Side-chain substitutions in a minibinder against a Legionella cupin domain

A tryptophan on a β-strand is the landmark of this site on a Legionella cupin domain, lying among other nonpolar side chains with polar residues at the margins. The binder is a helical protein of 66 residues. All structures and outcomes here are computed from models of the interface, not measured.

Target sequence: MSYALNPKVSLKKVEKISNELKVYPIDFTKHVPFAATFFHLQPGGKTPLDFHIEKECWMVLQGSGILIYEGSFYHLVRQNIFYFDSYKKHQLVNNSQEVLIVCSWYWQEP

Starting binder sequence: MEEEFIEEFKESGSTSLSDIMKFAIQYFKSLIENTNSEEDYLKAFEKATELAEKLEKIRKERKLKQ

Co-folded model of the target and the binder:
């Protein structure tokens, strides 16, 4: 098992939100004006319905699912990107048989 | 390539962090098109972060000129 010396970006300890949802925050060694996570959503699982001041972006890395954004439904597959404005309601549902892996960025416009 | 993203941001005249994030995320997407390994995702995060920092310097310089 090889490992790169002195990585500038790494994963923080996993945060288990539910049996179906695990979040892996990204540790940036530099001060940056944004945050990022990977999250894994198991088949049949769903994220909490959420909204917040931060703008956010999801990019699907693996699998597929249904995004519910402000009452509308969007089918997301690998490399699809969806941007969320501040305070807009969003939720992801994994209606597939495979793990859904998503990269998330979020930031607050100064 | 990174330089193309920098040039496009320079031409945009933008002063917003959201625009910087859009450029950095598109660069990240280009880096991971043909990979699915965690190591490659983390390296892509590093490179996209470096781009965001370069664009932030450009944004700050624009604000000083205004």
């Amino acid at each position: 098992m090889s490992y790169a010396l002195n990585p500038k970006v790494s994963l923080k300890k996993v945060e288990k939100i539910s049996n179906e949802l695990k979040v892996y925050p990204i540790d940036f060694t530099k001060h940056v004006p944004f945050a990022a996570t990977f999250f894994h959503l198991q088949p049949g699982g769903k994220t909490p319905l959420d909204f917040h001041i931060e703008k956010e972006c999801w990019m699907v890395l693996q699998g597929s699912g249904i995004l519910i954004y402000e009452g509308s439904f969007y089918h997301l597959v690998r490399q699809n990107i969806f941007y969320f404005d501040s305070y807009k309601k969003h939720q992801l549902v994994n209606n597939s048989q495979e793990v859904l892996i998503v990269c998330s960025w979020y930031w607050q416009e100064p | 390539m990174e330089e193309e993203f920098i040039e496009e941001f320079k031409e945009s005249g933008s002063t917003s962090l959201s625009d910087i994030m859009k450029f950095a995320i598109q660069y990240f997407k280009s880096l991971i098109e043909n990979t699915n390994s965690e190591e490659d995702y983390l390296k892509a995060f590093e490179k996209a972060t470096e781009l965001a920092e370069k664009l932030e310097k450009i944004r700050k310089e624009r604000k000083l000129k205004q």

The tryptophan is target W105, which the binder's second and third helices both touch. Substitutions are always in the binder, and each mutant is built from and compared with the working design, the best one so far.

1. The mutant with F to E at position 28, I to A at 32 and E to D at 50 is predicted to be far less able to bind. No reliable bound arrangement emerges, so its contacts are unknown. Binder F28 originally rests against target M59, C103 and W105, where burying a carboxylate would plausibly be costly. The starting binder remains the working design.

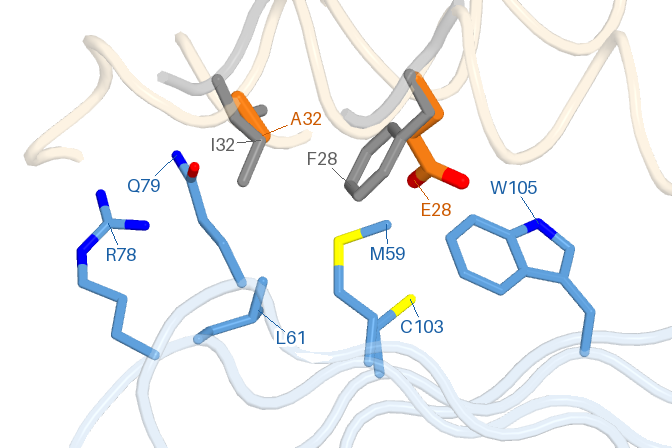
F to E at 28 and I to A at 32, overlaid on the earlier design's pose near target M59, R78 and W105, with old side chains gray, new ones orange and target residues blue. Dashes in these pictures mark polar contacts in a single prediction; a bond that most other predictions lack is treated as absent in the text.

2. With S to T at position 18, E to L at 53 and E to N at 56, the mutant is the stronger predicted binder. T18 keeps hydrogen bonds to target W107 and E109 but loses the one to K55. Position 53 trades a salt bridge with target K30 for nonpolar contact with V32, while N56 only grazes target P33. The new packing may help, although no substitution is isolated. All three enter the working design.

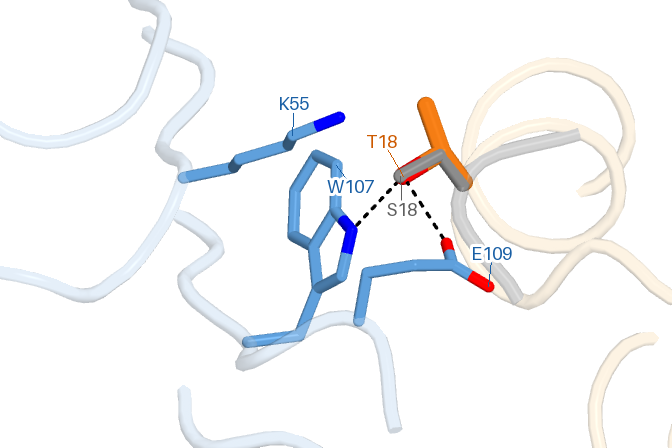
S to T at 18, with target K55, W107 and E109.

3. K to R at position 22 is examined, and computed binding is essentially unaffected. Both long, basic side chains lie against target Y83, apparently serving equally well. Lysine stays.

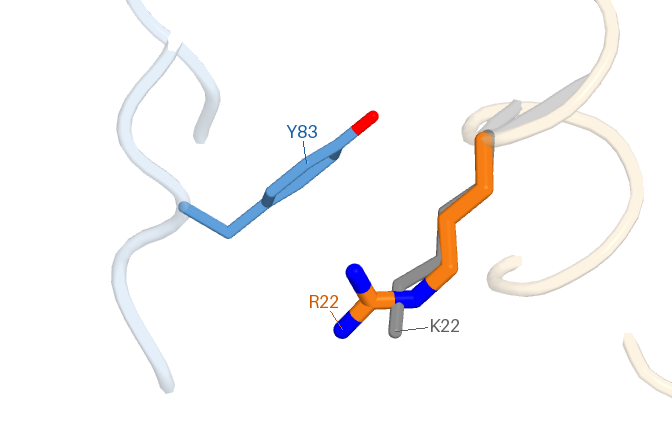
K to R at 22, with target Y83.

4. The mutant carrying T to S at position 18, I to V at 32 and N to E at 56 shows about the same predicted binding. S18 regains the hydrogen bond to target K55, V32 keeps a backbone bond to target R78, and E56 makes no lasting contact. Reverting 18 and 56 at no evident cost points indirectly to binder L53 as the source of the earlier gain. The working design is unchanged.

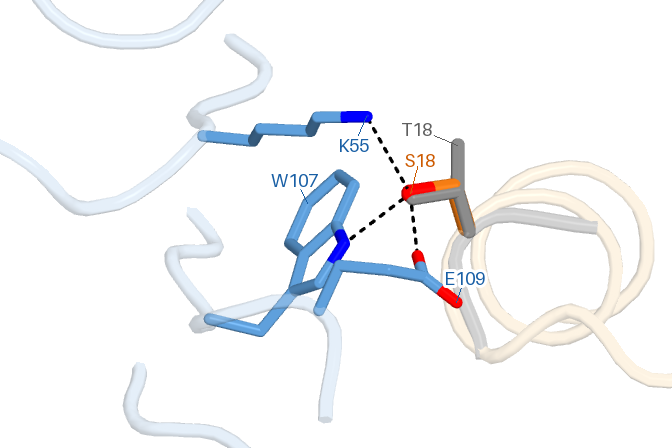
T to S at 18, with target K55, W107 and E109.

5. Combining K to R at position 22, F to Y at 45 and L to R at 53 seems to hurt binding in the model. Y45 loses contact with target F38 and brings a hydroxyl into a nonpolar pocket. R53 still touches target V32 and bonds to the H31 backbone, but places positive charge beside K30. Since R22 alone is neutral, the other two are likelier causes. None is kept.

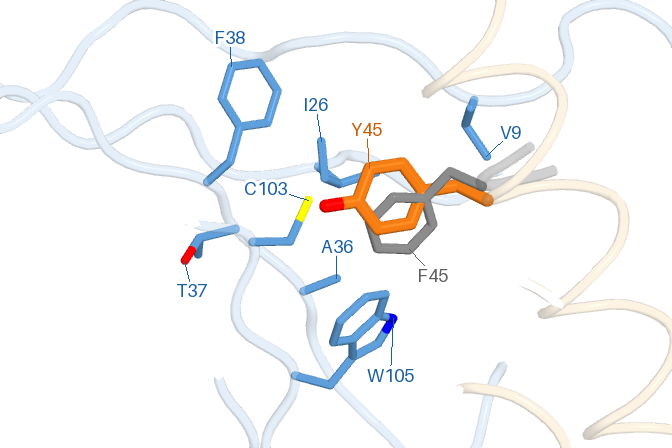
F to Y at 45, with target I26, F38, C103 and W105.

6. F to L at position 28, E to Q at 33 and R to K at 59 are expected to leave the binder less able to bind. L28 still meets target M59 and W105, perhaps covering them less fully than a ring. Q33 loses the backbone bond to target Q79, and position 59 has little contact either way. The mutant is set aside.

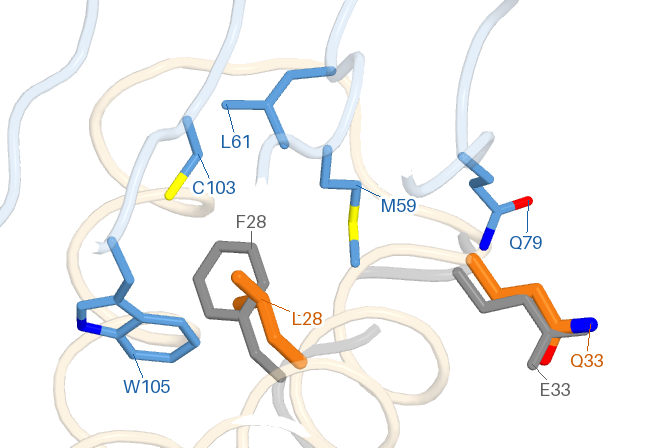
F to L at 28 and E to Q at 33, with target M59, Q79 and W105.

7. With I to V at position 32, E to D at 33 and E to D at 46, the mutant is predicted to be neither stronger nor weaker. V32 loses its backbone bond to target R78, while D33 bonds to both R78 and Q79. The shorter D46 holds target K8 but loses P7 and V9. These shifts may offset one another, and none is retained.

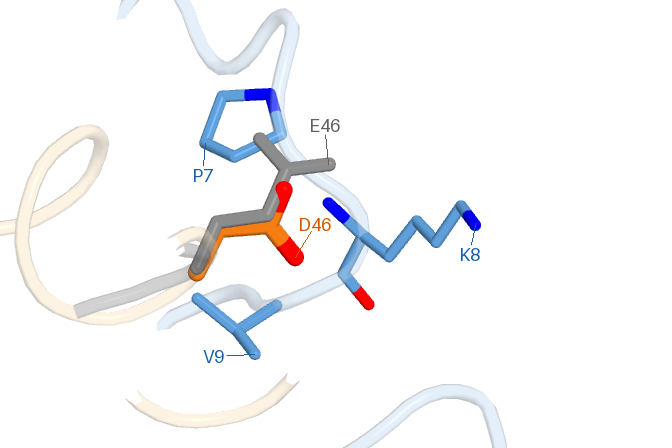
E to D at 46, with target P7, K8 and V9.

8. Here F to L at position 45 is examined, and predicted binding is enhanced. Leucine, in the third helix, keeps target I26, F38 and W105, gives up A36 and C103, and adds V9. Nearby, binder Y41 gains a hydrogen bond to the target L61 backbone. A smaller, still nonpolar side chain probably lets the helix seat better. L45 joins the working design.

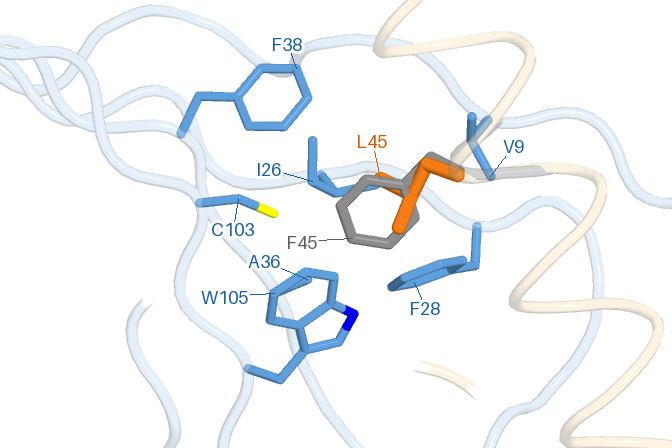
F to L at 45, with target V9, I26, F38 and W105.

9. The mutant with E to D at position 50 shows essentially unchanged computed binding. Neither acid makes steady contact with the target, which suggests that this substitution contributes little to the loss in mutant 1. Glutamate stays.

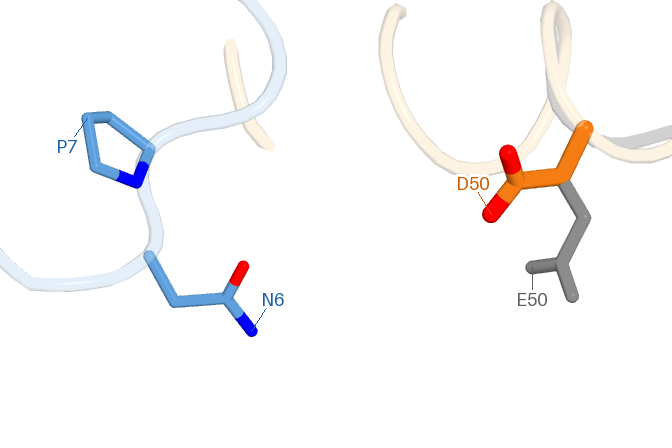
E to D at 50, with target N6 and P7.

10. The set of I to T at position 32, E to K at 33 and Y to F at 41 appears neutral for predicted binding. T32 adds hydrogen bonds to target Q79, and position 33 keeps its backbone bond to target R78 despite the charge reversal. F41 still lies on target F38 and L61 but loses the bonds to L61 and Q62. The ring may matter more than its hydroxyl, unless T32 compensates. Nothing is carried forward.

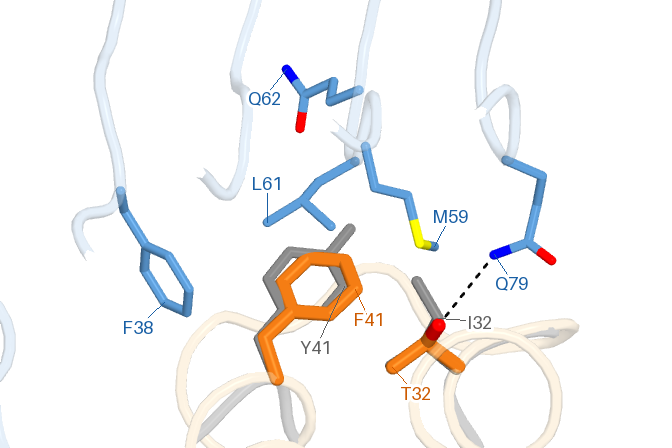
Y to F at 41 and I to T at 32, with target F38, L61, Q62 and Q79.

11. I to V at position 25, E to L at 33 and L to K at 45 are predicted to leave the binder less able to bind. V25 retains target C57, I81 and W105, while L33 loses its backbone bond to R78. K45 bonds to the backbone of target T37 and S104 but gives up V9 and I26. Those bonds may not repay the cost of burying a charge. The mutant is dropped.

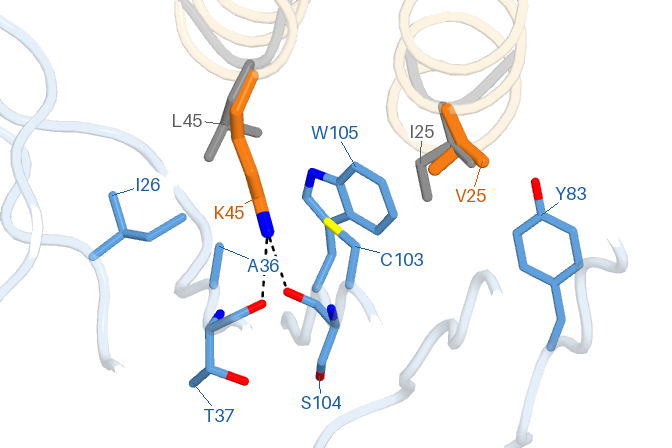
L to K at 45 and I to V at 25, with target I26, T37, S104 and W105.

12. K to R at position 22, now built on the design containing L45, gives a predicted binder that is neither stronger nor weaker. Contact with target Y83 persists, as in mutant 3, and lysine again stays.

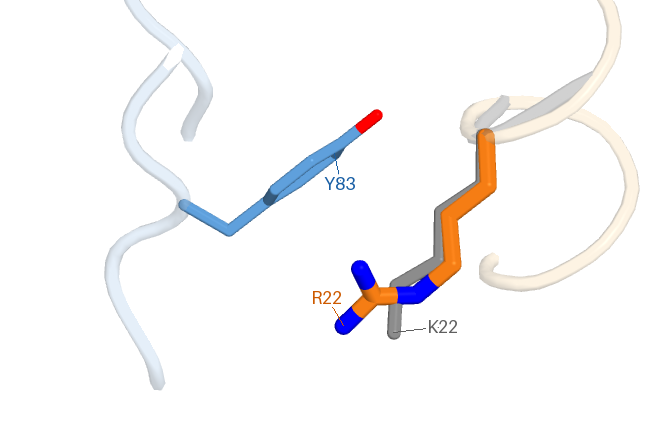
K to R at 22, with target Y83.

13. S to H at position 16, L to Y at 17 and I to Y at 25 are examined together, and modelled binding is diminished. H16 loses the hydrogen bond to target E109, while Y17 keeps leucine's partners. Y25 adds packing and bonds to the target backbone at C57, C103 and W105, but binder F28 loses contact with W105. The larger ring may crowd its neighbor. None is adopted.

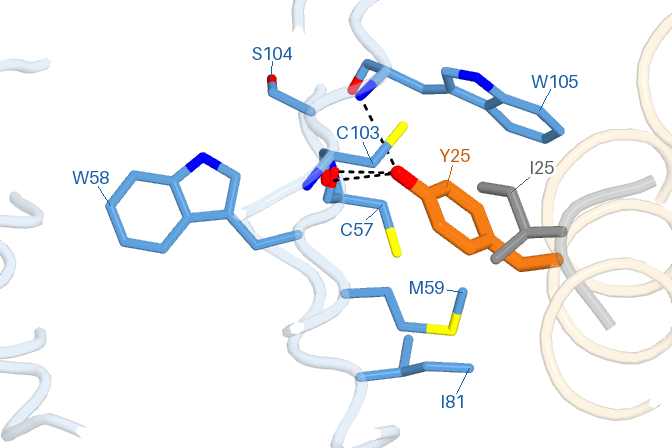
I to Y at 25, with target C57, M59, I81 and W105.

14. The mutant with I to V at position 32 shows about the same predicted binding. The bond to target R78 survives, as is reasonable for one made through the backbone. Isoleucine stays.

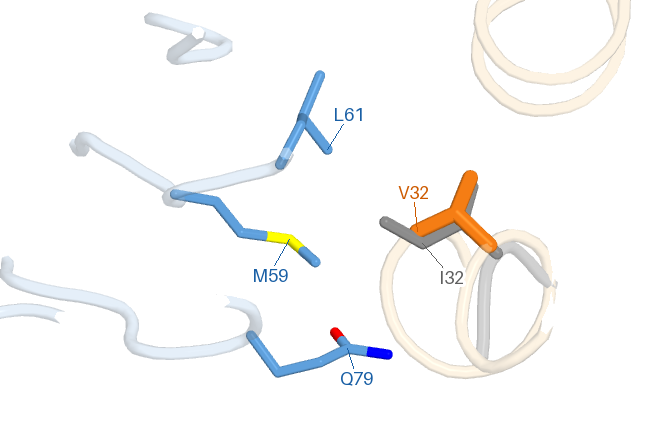
I to V at 32, with target M59, L61 and Q79.

15. Making L to A at position 17, K to N at 22 and E to D at 46 seems to hurt computed binding. A17 keeps its backbone bond to target E109 but no longer reaches P33, W107 or P110. N22 adds a hydrogen bond to target Y83, and D46 loses target K8. With D46 tolerated in mutant 7, the lost leucine packing is a plausible cause. The working design stands.

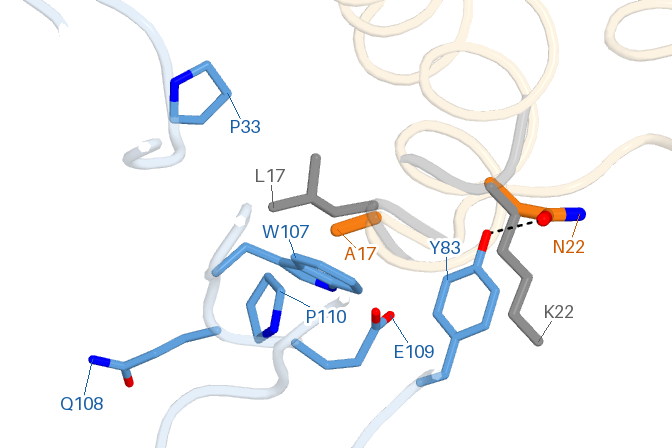
L to A at 17 and K to N at 22, with target P33, Y83, W107 and P110.

16. M to Q at position 21, Y to A at 41 and A to M at 52 are expected to leave the binder much less able to bind. Q21 replaces packing against target W105 with a hydrogen bond, while the bulkier M52 extends to that same tryptophan. A41 still touches target F38 and L61 but lacks the ring and its bonds to L61 and Q62. Poorer nonpolar fit at any of these sites could contribute. All are discarded.

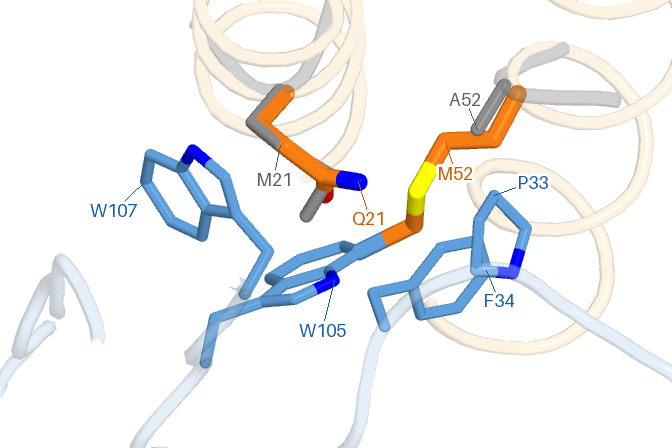
M to Q at 21 and A to M at 52, with target F34, W105 and W107.

17. With F to Y at position 28, L to Y at 45 and L to I at 53, the mutant is by far the weaker predicted binder. Both tyrosines keep the old partners and add target C103, and I53 still meets target K30 and V32, so the contacts alone do not explain the drop. Extra bulk and buried hydroxyls near target W105 may be responsible, consistent with mutant 5. None is kept.

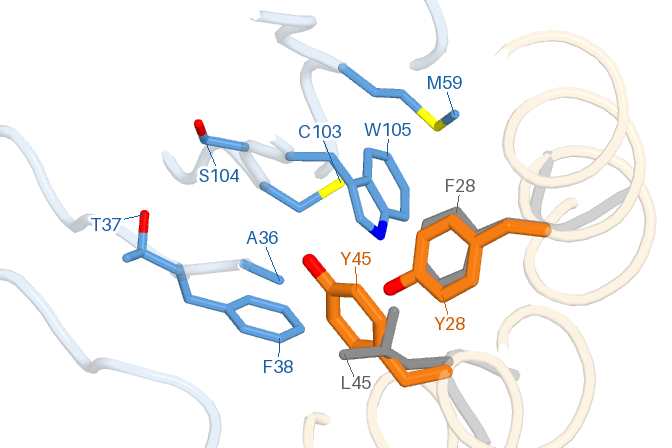
L to Y at 45 and F to Y at 28, with target F38, M59, C103 and W105.

18. Here I to W at position 25, N to D at 34 and T to Q at 35 are examined, and predicted binding is diminished. W25 spreads onto target Y83 and W107, while binder K22 loses Y83. In the binder's loop, position 34 remains without stable contact and 35 keeps its backbone bond to target R78. As in mutant 13, a large ring at 25 may displace useful neighbors. The mutant is set aside.

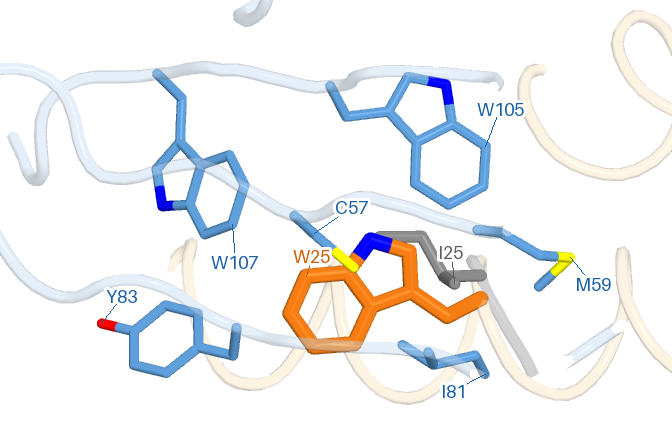
I to W at 25, with target C57, I81, Y83, W105 and W107.

19. The mutant with I to T at position 32 shows essentially unchanged predicted binding. Threonine keeps the backbone bond to target R78 and adds a hydrogen bond to Q79, but binder N36 and Y41 lose their bonds to target Q62, possibly cancelling the gain. Isoleucine is retained.

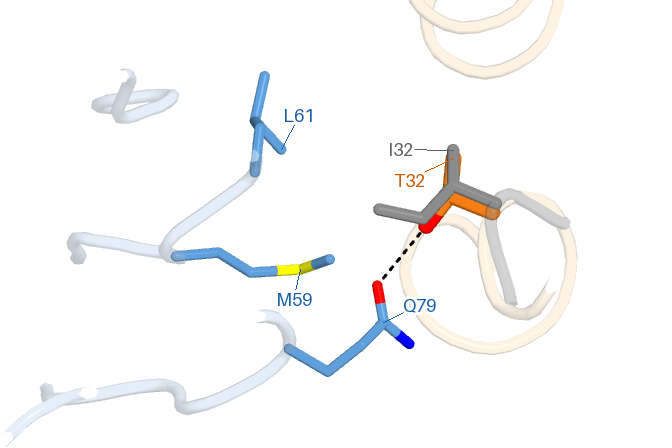
I to T at 32, with target M59, L61 and Q79.

The best design overall is mutant 8, which carries S to T at 18, F to L at 45, E to L at 53 and E to N at 56. Its interface is modelled with confidence, and it is predicted to bind far better than the starting binder.

Final binder sequence: MEEEFIEEFKESGSTSLTDIMKFAIQYFKSLIENTNSEEDYLKALEKATELALKLNKIRKERKLKQ

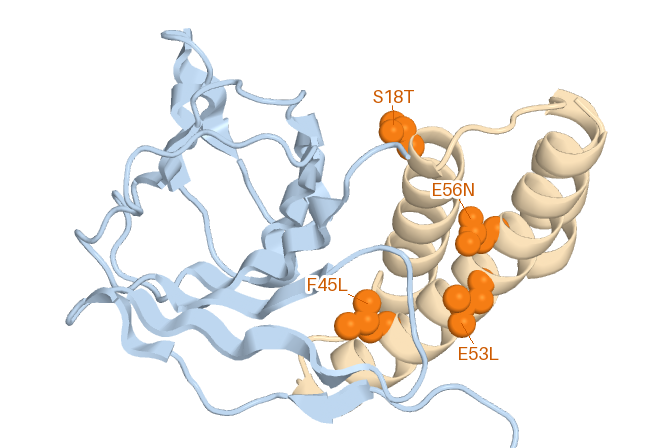
The final complex, with the target pale blue, the binder pale orange and side chains that differ from the start as orange spheres.

The predictions favor closely fitted nonpolar side chains around target W105, supplied by binder M21, I25, F28 and L45. Leucine over phenylalanine at 45 is the only gain traced to a single substitution; the other preferences are inferred from combined changes. On the flanks, the models favor binder L17 against target P33, W107 and P110, an aromatic ring at 41 against target F38 and L61, and leucine at 53 beside target V32.

At the polar margins, serine or threonine at 18 bonds to target W107 and E109, and lysine or arginine at 22 covers target Y83. Positions 32, 33 and 35 hold target R78 through backbone bonds, with 32 accepting isoleucine, valine or threonine. The predictions argue against charge or tyrosine at 28 and 45, large rings at 25, a polar residue at 21, and trimming 17 or 41 to alanine. Added hydrogen bonds or wider contact bring no predicted benefit where they appear to disturb the nonpolar fit.